# Mutations in an antibody Fv against a tail fiber protein

The binder, an antibody Fv, covered a face of the tail fiber protein built mostly from strands, where hydrophobic side chains lay among polar and charged ones and a loop bordered the site.

Target sequence: MIERENVNVMVELGDRVKVDNPVDLQLKLNQLGQRLVDRLPTGYNVKLVRDGQFSFLLGIISQRGIVEQQFGIQWNPVSKFVTWAGVL

Starting design: VH: QVQLQQSGDDLVKPGASVKLSCKASGYTFTDYSMDWIKQRPGQGLEWIGRIYTSNGETYYNEIFKGKATLTVDISSSTAYIQLSSLSSEDSAVYFCARGQRGQFYLAYWGQGTSVTVSS VL: DIQMTQSPASLSASVGETVTITCRTSGDINGYLAWYQQKQGKSPQLLVYNADNLADGVPSRFSGSGSVTQYTLKISSLQPEDFGNYYCQHYTFLSSTFGGGTKVEIK

Backbone model:
């Protein structure tokens, strides 16, 4: 189980991701998700779902299949940066 | 004003399929997911599944896998549920419902469509 | 998936009484729980979201509380329009589960 302090570290990792071309959003965010998986306990997974043109949901899933935390992710088409909406 | 207008009630024969519609208006269709819920007469609410309208990705309650298929037509802002191999247990009211952006409590509900499977 | 146990299945109460409905979950759901009212022949209506937030237009006699695996809906000073069915719902971005429902009847 991931503690809430560890969740804050993950949010910081995503804060300054720049994506110049929106066609690369899915790939860049999948790579971010894989880096997160590498820091989670064995058997945990990360799931990414696109819920809008420039918005995504990312969840941390335990080895029992329970969604323990979920985050909103938004890409700004003007600034080109990805931001996290925090725990929803 | 957000509105979810569902198709008219259906009377169908066992073994047939039916496709129900939920037409959305008053908002940007691709910004919100759509949920489908079943309610048999005198019974509680059963979550069927959710479709993410931006890309058509679906998530199903295990008991409805193989029974229900969720689709969308973005150009008409319409969500669909297809129910296959109908039996008497499929006789129910079917609701579509929408949450808020990034939120999955269901603030907006269609009026429901009654499906009756005759013997 | 998270399993939901809603209790009681039914209750009878008089106008002016206070009632409490409980939803217990098989695991920690982090407050992702809503409450709905459904009157016969109508669509459900959202009352409370994220455990303790009152939806727009819902009277203040409704309140939600709870954490981890136990959540409650409280209806203070029941009114005639409050009789009907109530459902809890757990939700995530991947799935949803409804409780079995509670019928609230006039005594």
């Amino acid at each position: 189980m991931i503690e809430r302090e560890n969740v804050n570290v993950m949010v910081e990792l995503g804060d300054r991701v720049k994506v110049d071309n929106p066609v690369d959003l899915q790939l860049k965010l999948n790579q971010l998700g894989q880096r997160l998986v590498d820091r989670l306990p064995t058997g945990y997974n990360v799931k990414l779902v696109r819920d809008g043109q420039f918005s995504f949901l990312l969840g941390i899933i335990s080895q029992r299949g329970i969604v323990e935390q979920q985050f909103g992710i938004q890409w700004n088409p003007v600034s080109k940066f990805v931001t996290w909406a925090g725990v929803l | 004003q957000v509105q979810l207008q569902q198709s008219g009630d259906d009377l169908v024969k066992p073994g047939a399929s039916v496709k129900l519609s939920c037409k959305a208006s008053g908002y940007t269709f691709t910004d919100y997911s759509m949920d489908w819920i079943k309610q048999r007469p005198g019974q509680g609410l059963e979550w069927i599944g959710r479709i993410y309208t931006s890309n058509g990705e679906t998530y199903y309650n295990e008991i409805f896998k193989g029974k229900a298929t969720l689709t969308v037509d973005i150009s008409s802002s319409t969500a669909y549920i297809q129910l296959s191999s109908l039996s008497s247990e499929d006789s129910a009211v079917y609701f579509c419902a929408r949450g808020q952006r990034g939120q999955f409590y269901l603030a907006y509900w269609g009026q429901g469509t009654s499906v009756t499977v005759s013997s | 998936d998270i399993q939901m146990t809603q209790s009681p299945a039914s209750l009878s109460a008089s106008v002016g009484e206070t009632v409490t409905i409980t939803c217990r979950t098989s695991g920690d759901i982090n407050g992702y729980l809503a409450w709905y009212q459904q009157k016969q022949g109508k669509s459900p209506q959202l009352l409370v979201y994220n455990a303790d937030n009152l939806a727009d237009g819902v009277p203040s006699r409704f309140s939600g509380s709870g954490s981890v695996t136990q959540y409650t809906l409280k209806i203070s000073s029941l009114q005639p329009e409050d009789f009907g069915n109530y459902y809890c719902q757990h939700y995530t971005f991947l799935s949803s589960t409804f409780g079995g429902g509670t019928k609230v009847e006039i005594k």

Numbering is sequential along each chain. H: and L: mark the binder's heavy and light chains, and target residues have no prefix. Initially, CDR-H2 lay against V49 and the R50–G52 turn, CDR-L3 covered L57 and V67, and CDR-L1 reached E68, Q70 and L88.

All structures and binding outcomes were computed, and none was measured. Each variant was made from, and compared with, the baseline, meaning the best design up to that point.

## 1. H:S54Y

H:S54Y gave a large gain in predicted affinity. The CDR-H2 serine had hydrogen-bonded to the R50 backbone and touched G52. Tyrosine gave up that bond but lay along R50, D51, G52 and Q53, suggesting that broad coverage of this turn was worth more. This variant became the baseline.

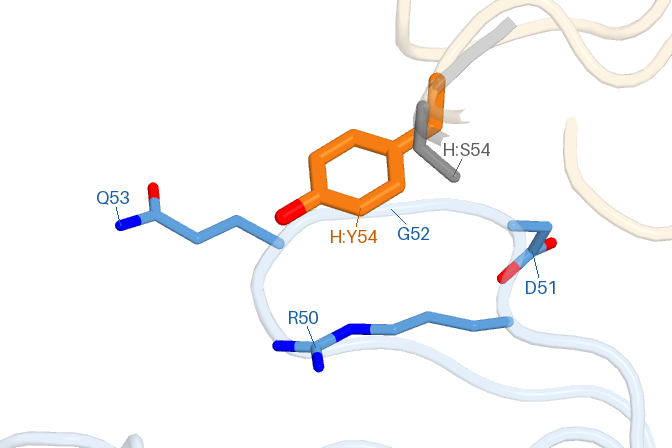
H:S54Y beside R50, D51, G52 and Q53, with the old side chain in gray, the new one in orange and target residues in blue. In every panel, a dashed line is a polar contact in that particular model; the discussion ignores those that don't recur across predictions.

## 2. H:Q103F/L:N30R/L:F93L

H:Q103F/L:N30R/L:F93L left the modelled binder about as sticky as before. H:F103 found no stable contact, and L:R30 rested on Q69 without the asparagine's bond to the E68 backbone. L:L93 lost packing against K47 and Q70 but kept the hydrophobic contacts and the backbone bond to Q70. New hydrogen bonds from H:Y59 and L:Y32 may have offset the losses. The baseline was retained.

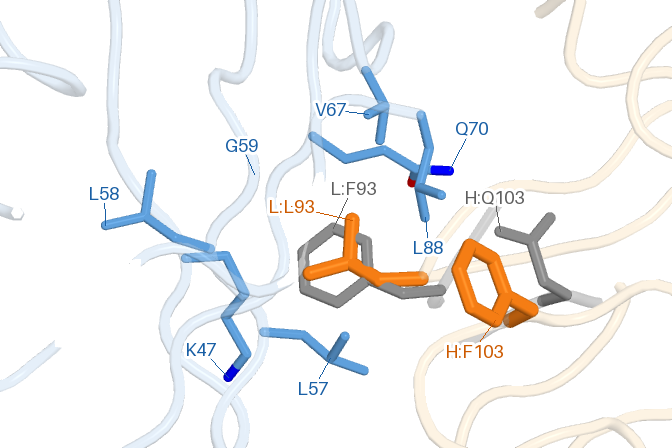
L:F93L and H:Q103F with K47, L57, V67, Q70 and L88.

## 3. H:Y54A/L:D28V/L:T92M

H:Y54A/L:D28V/L:T92M was predicted to weaken binding sharply, and no reliable pose emerged. Alanine removed the ring covering the turn, while methionine lengthened a side chain already against V67. Either could have been responsible. L:D28 had made no persistent contact.

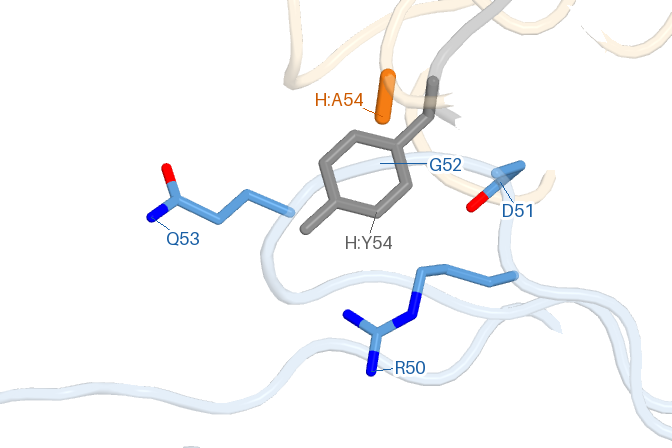
H:Y54A beside R50, D51, G52 and Q53.

## 4. H:Y54S/H:Q100R/H:G102L/L:S95P

For H:Y54S/H:Q100R/H:G102L/L:S95P, predicted affinity fell far below the baseline, and the binder could not be placed with confidence. Reverting H:Y54 undid the earlier gain and probably contributed. The other positions had made little or no contact, although replacing a glycine or adding a proline can reshape a loop.

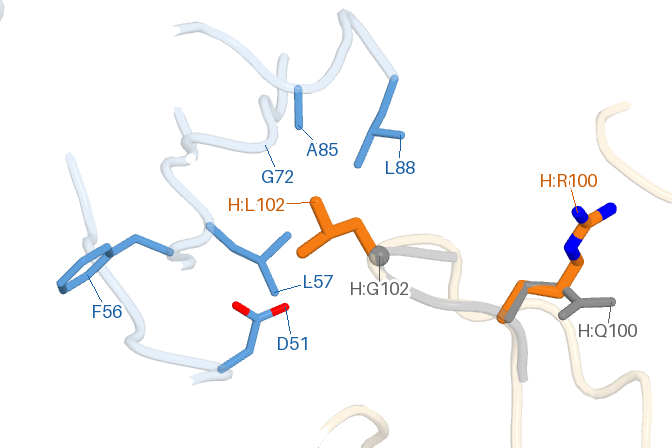
H:G102L and H:Q100R laid onto the baseline pose, near D51, L57, G72 and L88.

## 5. H:R101Y/L:D28M/L:L94P

H:R101Y/L:D28M/L:L94P made the modelled binder much less sticky and left its pose uncertain. H:R101 had only grazed S55, and L:D28 had no lasting contact, but L:L94 had packed against K47 and V67. Proline may have removed that packing or distorted CDR-L3, though it was not tested alone.

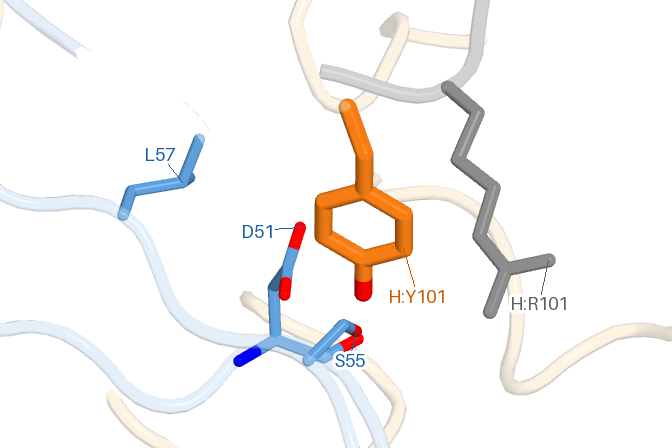
H:R101Y laid onto the baseline pose, near D51, S55 and L57.

## 6. H:Y54T

H:Y54T weakened predicted binding. Threonine still touched R50 and G52 and hydrogen-bonded to the G52 backbone, but it no longer reached D51 or Q53. As with serine, a short polar side chain appeared unable to replace the ring's coverage.

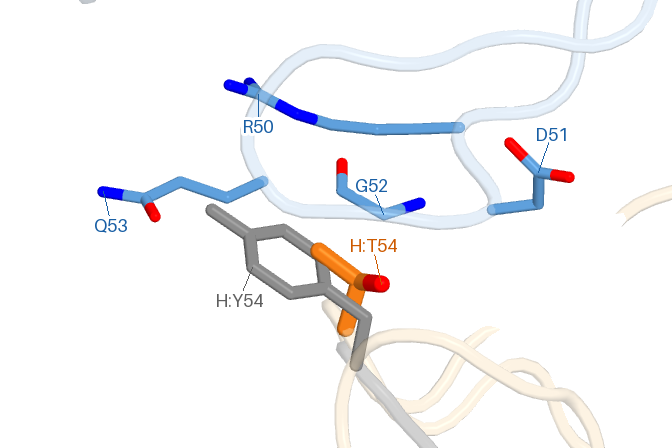
H:Y54T beside R50, D51, G52 and Q53.

## 7. H:Y54S/H:Q103S/H:F104T/L:N30R

H:Y54S/H:Q103S/H:F104T/L:N30R brought a decline in computed affinity. H:S54 returned to its narrow footprint, H:T104 only brushed L57 where phenylalanine had packed, and H:S103 made marginal contact. L:R30 gained packing on M1, E68 and Q69 and bonded to the backbones of I2 and E68. These gains apparently did not cover the heavy-chain losses.

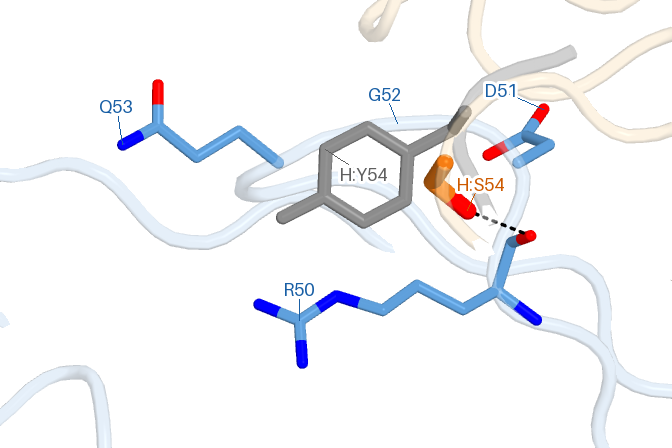
H:Y54S beside R50, D51, G52 and Q53.

## 8. H:Y54L/H:Y59E/H:G102L

H:Y54L/H:Y59E/H:G102L rendered the binder far less sticky in the model. H:L54 reached only R50 and G52, and H:Y52 lost its contact with L57. H:E59 exchanged packing on K47 for a salt bridge, while H:L102 gained contacts with L57 and G72. Exposed salt bridges often contribute little, and the lost aromatic packing may have mattered more.

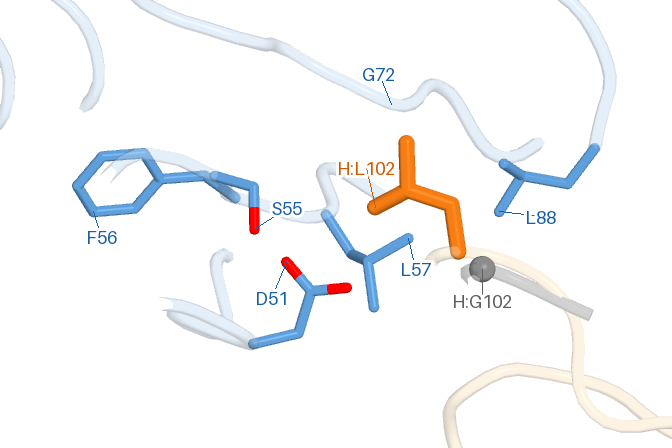
H:G102L among D51, S55, L57, G72 and L88.

## 9. H:Y54H/L:D28G/L:N30Q/L:L94V

H:Y54H/L:D28G/L:N30Q/L:L94V was predicted to impair binding severely, with no dependable pose. Histidine offered the turn a smaller, more polar ring, glutamine lengthened the residue bonded to E68, and valine shortened the one against K47 and V67. Glycine may also have loosened CDR-L1. These effects could not be separated.

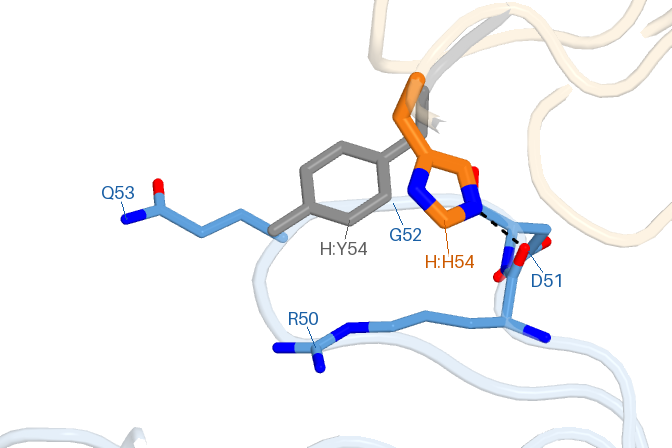
H:Y54H beside R50, D51, G52 and Q53.

## 10. H:F104P/L:N30R/L:Y32F/L:F93L

With H:F104P/L:N30R/L:Y32F/L:F93L, predicted affinity rose above the baseline. L:R30 bonded to the backbones of both I2 and E68 and lay against Q69. L:L93 kept the hydrophobic contacts around V49, L57 and V67. H:P104 gave up L57, and L:F32 kept Q70 but lost L88. Elsewhere, H:D31 bonded to the Q53 backbone, H:Y59 bonded to K47, and H:R101 packed on S55.

L:N30R and L:F93L had also appeared in the neutral variant 2, so the gain seemed to depend on the combination. All four mutations entered the baseline.

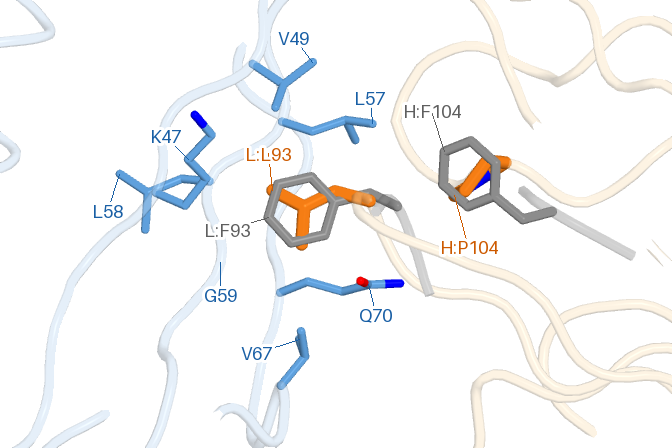
L:F93L and H:F104P with K47, V49, L57, V67 and Q70.

## 11. H:Y54N/L:D28V/L:R30F

H:Y54N/L:D28V/L:R30F left the modelled binder much less sticky, without a credible pose. Asparagine removed the ring from the turn, and phenylalanine could not supply the arginine's hydrogen bonds to I2 and E68. L:D28, by now resting on M1, also changed. Disturbing both ends of the interface together was a plausible cause.

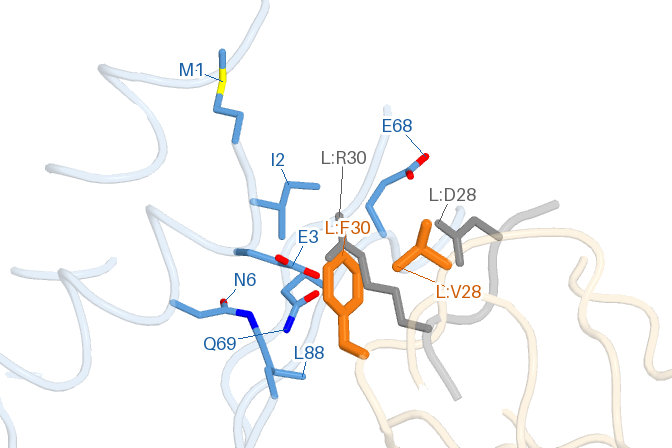
L:R30F and L:D28V near M1, I2, E68 and Q69.

## 12. H:T30A/H:Y52M/H:Q103L/L:R30K

H:T30A/H:Y52M/H:Q103L/L:R30K greatly weakened predicted binding. H:M52 kept V49 and D51 but lost L57, and H:L103 lacked the glutamine's bond to the G86 backbone. Position H:30 remained peripheral. L:K30 moved to L88 and bonded to neither I2 nor E68, suggesting that positive charge alone did not reproduce arginine's contacts. The bond from H:Y59 to K47 also disappeared.

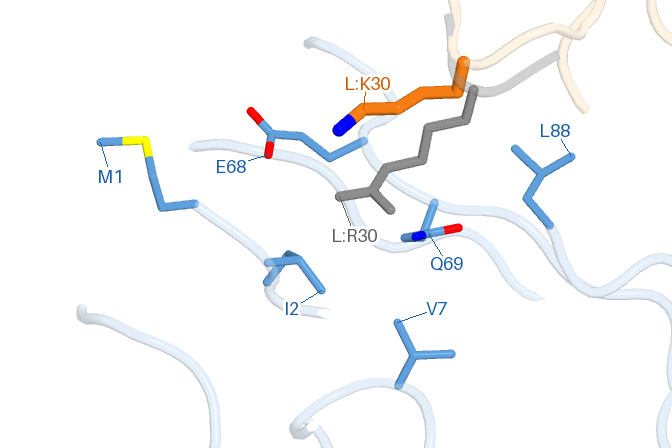
L:R30K near I2, E68, Q69 and L88.

## 13. L:T92Y

L:T92Y alone caused a large drop in predicted affinity, and no trustworthy pose was found. The threonine had sat against V67, next to the extensively packed L:L93. There was probably too little room for a ring, a reading consistent with the decline in variant 3, which had methionine here.

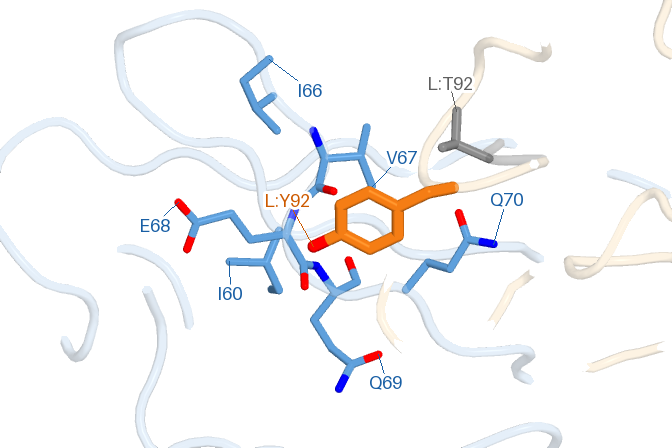
L:T92Y laid onto the baseline pose, near I66, V67, E68 and Q70.

## 14. H:Y54W

H:Y54W made the modelled binder neither more nor less sticky. Tryptophan covered R50, G52 and Q53, as tyrosine did in this baseline, but lacked the hydrogen bond that tyrosine now made to R50. A large aromatic surface therefore seemed more important than that bond. Tyrosine was retained.

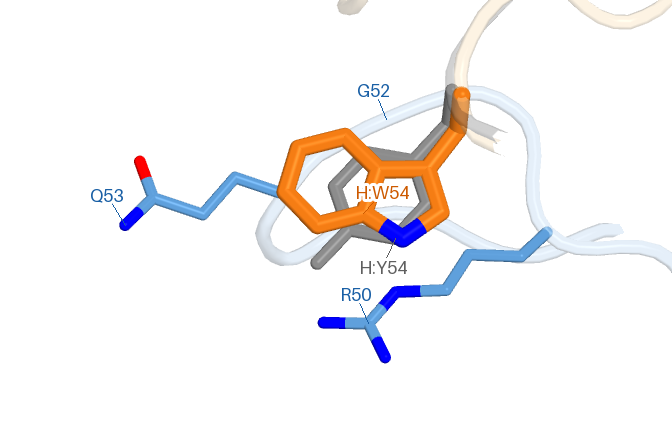
H:Y54W beside R50, G52 and Q53.

## 15. H:Y54S/L:R30N/L:F32Y/L:L93F

H:Y54S/L:R30N/L:F32Y/L:L93F was predicted to reduce binding markedly. These reversions restored the starting sequence except for H:P104. H:S54 lost Q53, L:N30 lost I2 and Q69, and L:F93 lost L58. L:Y32 gained contacts with Q69 and L88 and a bond to the Q70 backbone, which apparently did not compensate. The proline evidently could not sustain the earlier gains by itself.

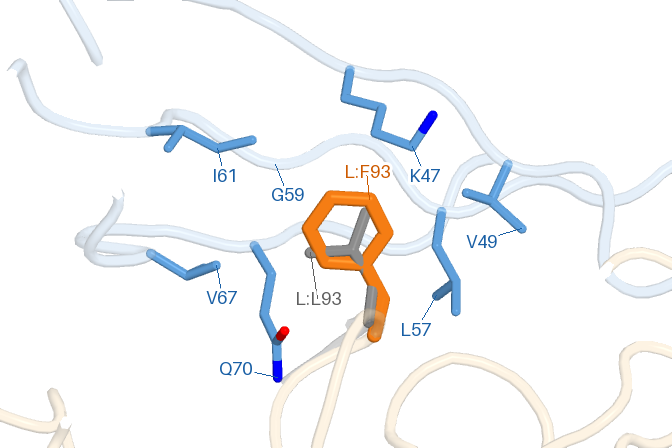
L:L93F with K47, V49, L57, V67 and Q70.

## 16. H:G102L/H:Q103F/L:D52K

H:G102L/H:Q103F/L:D52K improved on the baseline's predicted affinity. H:F103 traded the glutamine's bond to G86 for packing across L57, Q70, F71, G72 and G86, where the glycines likely left room for a flat ring. H:L102 reached A85, whereas the glycine had only skimmed the target. Position L:52 made no stable contact before or after. H:S33 gained a backbone bond to D51, and L:N50 packed on L88.

H:F103 had found no steady partner in variant 2, so H:L102 or H:P104 may have helped position it. No mutation could be credited individually, and all three were kept.

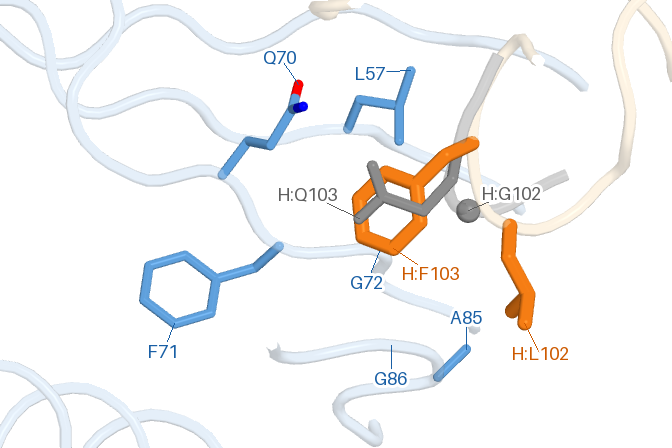
H:Q103F and H:G102L with L57, Q70, F71, G72, A85 and G86.

## Final design and target preferences

Variant 16 was the best overall, with a confidently modelled interface and predicted binding far stronger than at the start. It carried H:S54Y/H:G102L/H:Q103F/H:F104P and L:N30R/L:Y32F/L:D52K/L:F93L.

Final sequence: VH: QVQLQQSGDDLVKPGASVKLSCKASGYTFTDYSMDWIKQRPGQGLEWIGRIYTYNGETYYNEIFKGKATLTVDISSSTAYIQLSSLSSEDSAVYFCARGQRLFPYLAYWGQGTSVTVSS VL: DIQMTQSPASLSASVGETVTITCRTSGDIRGFLAWYQQKQGKSPQLLVYNAKNLADGVPSRFSGSGSVTQYTLKISSLQPEDFGNYYCQHYTLLSSTFGGGTKVEIK

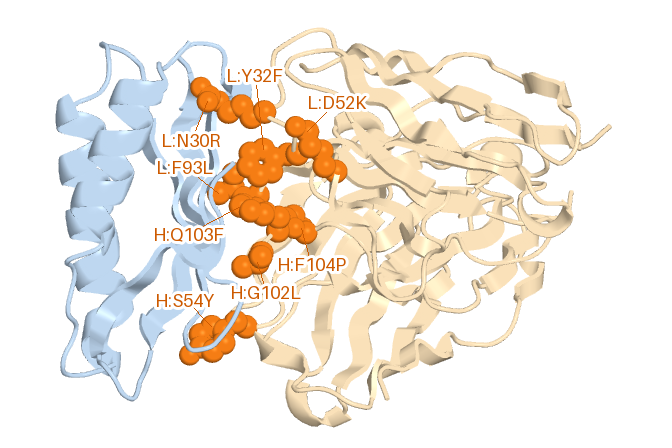
The final complex, with the target in pale blue, the binder in pale orange and side chains that differ from the start as orange spheres.

The predictions most clearly favored a large aromatic residue, tyrosine or tryptophan, at H:54 over the R50–Q53 turn, and the compact threonine at L:92 against V67. Single mutations supported both preferences.

The remaining preferences rested on combined mutations and modelled contacts. The hydrophobic patch of V49, L57 and V67 suited leucine or phenylalanine at L:93, flanked by H:Y52 and L:L94. H:Y59 lay against K47, and L:F32 against Q70 and L88. Arginine at L:30 could reach the backbones of I2 and E68. The surface from Q70 to G72 and at A85 and G86 accommodated H:L102 and H:F103 when H:P104 was present.

The predictions argued against small or non-aromatic residues at H:54 and bulk at L:92. More tentatively, they disfavored lysine or phenylalanine at L:30, proline at L:94, and loss of the tyrosines at H:52 and H:59. Added polar contacts did not reliably make up for lost packing.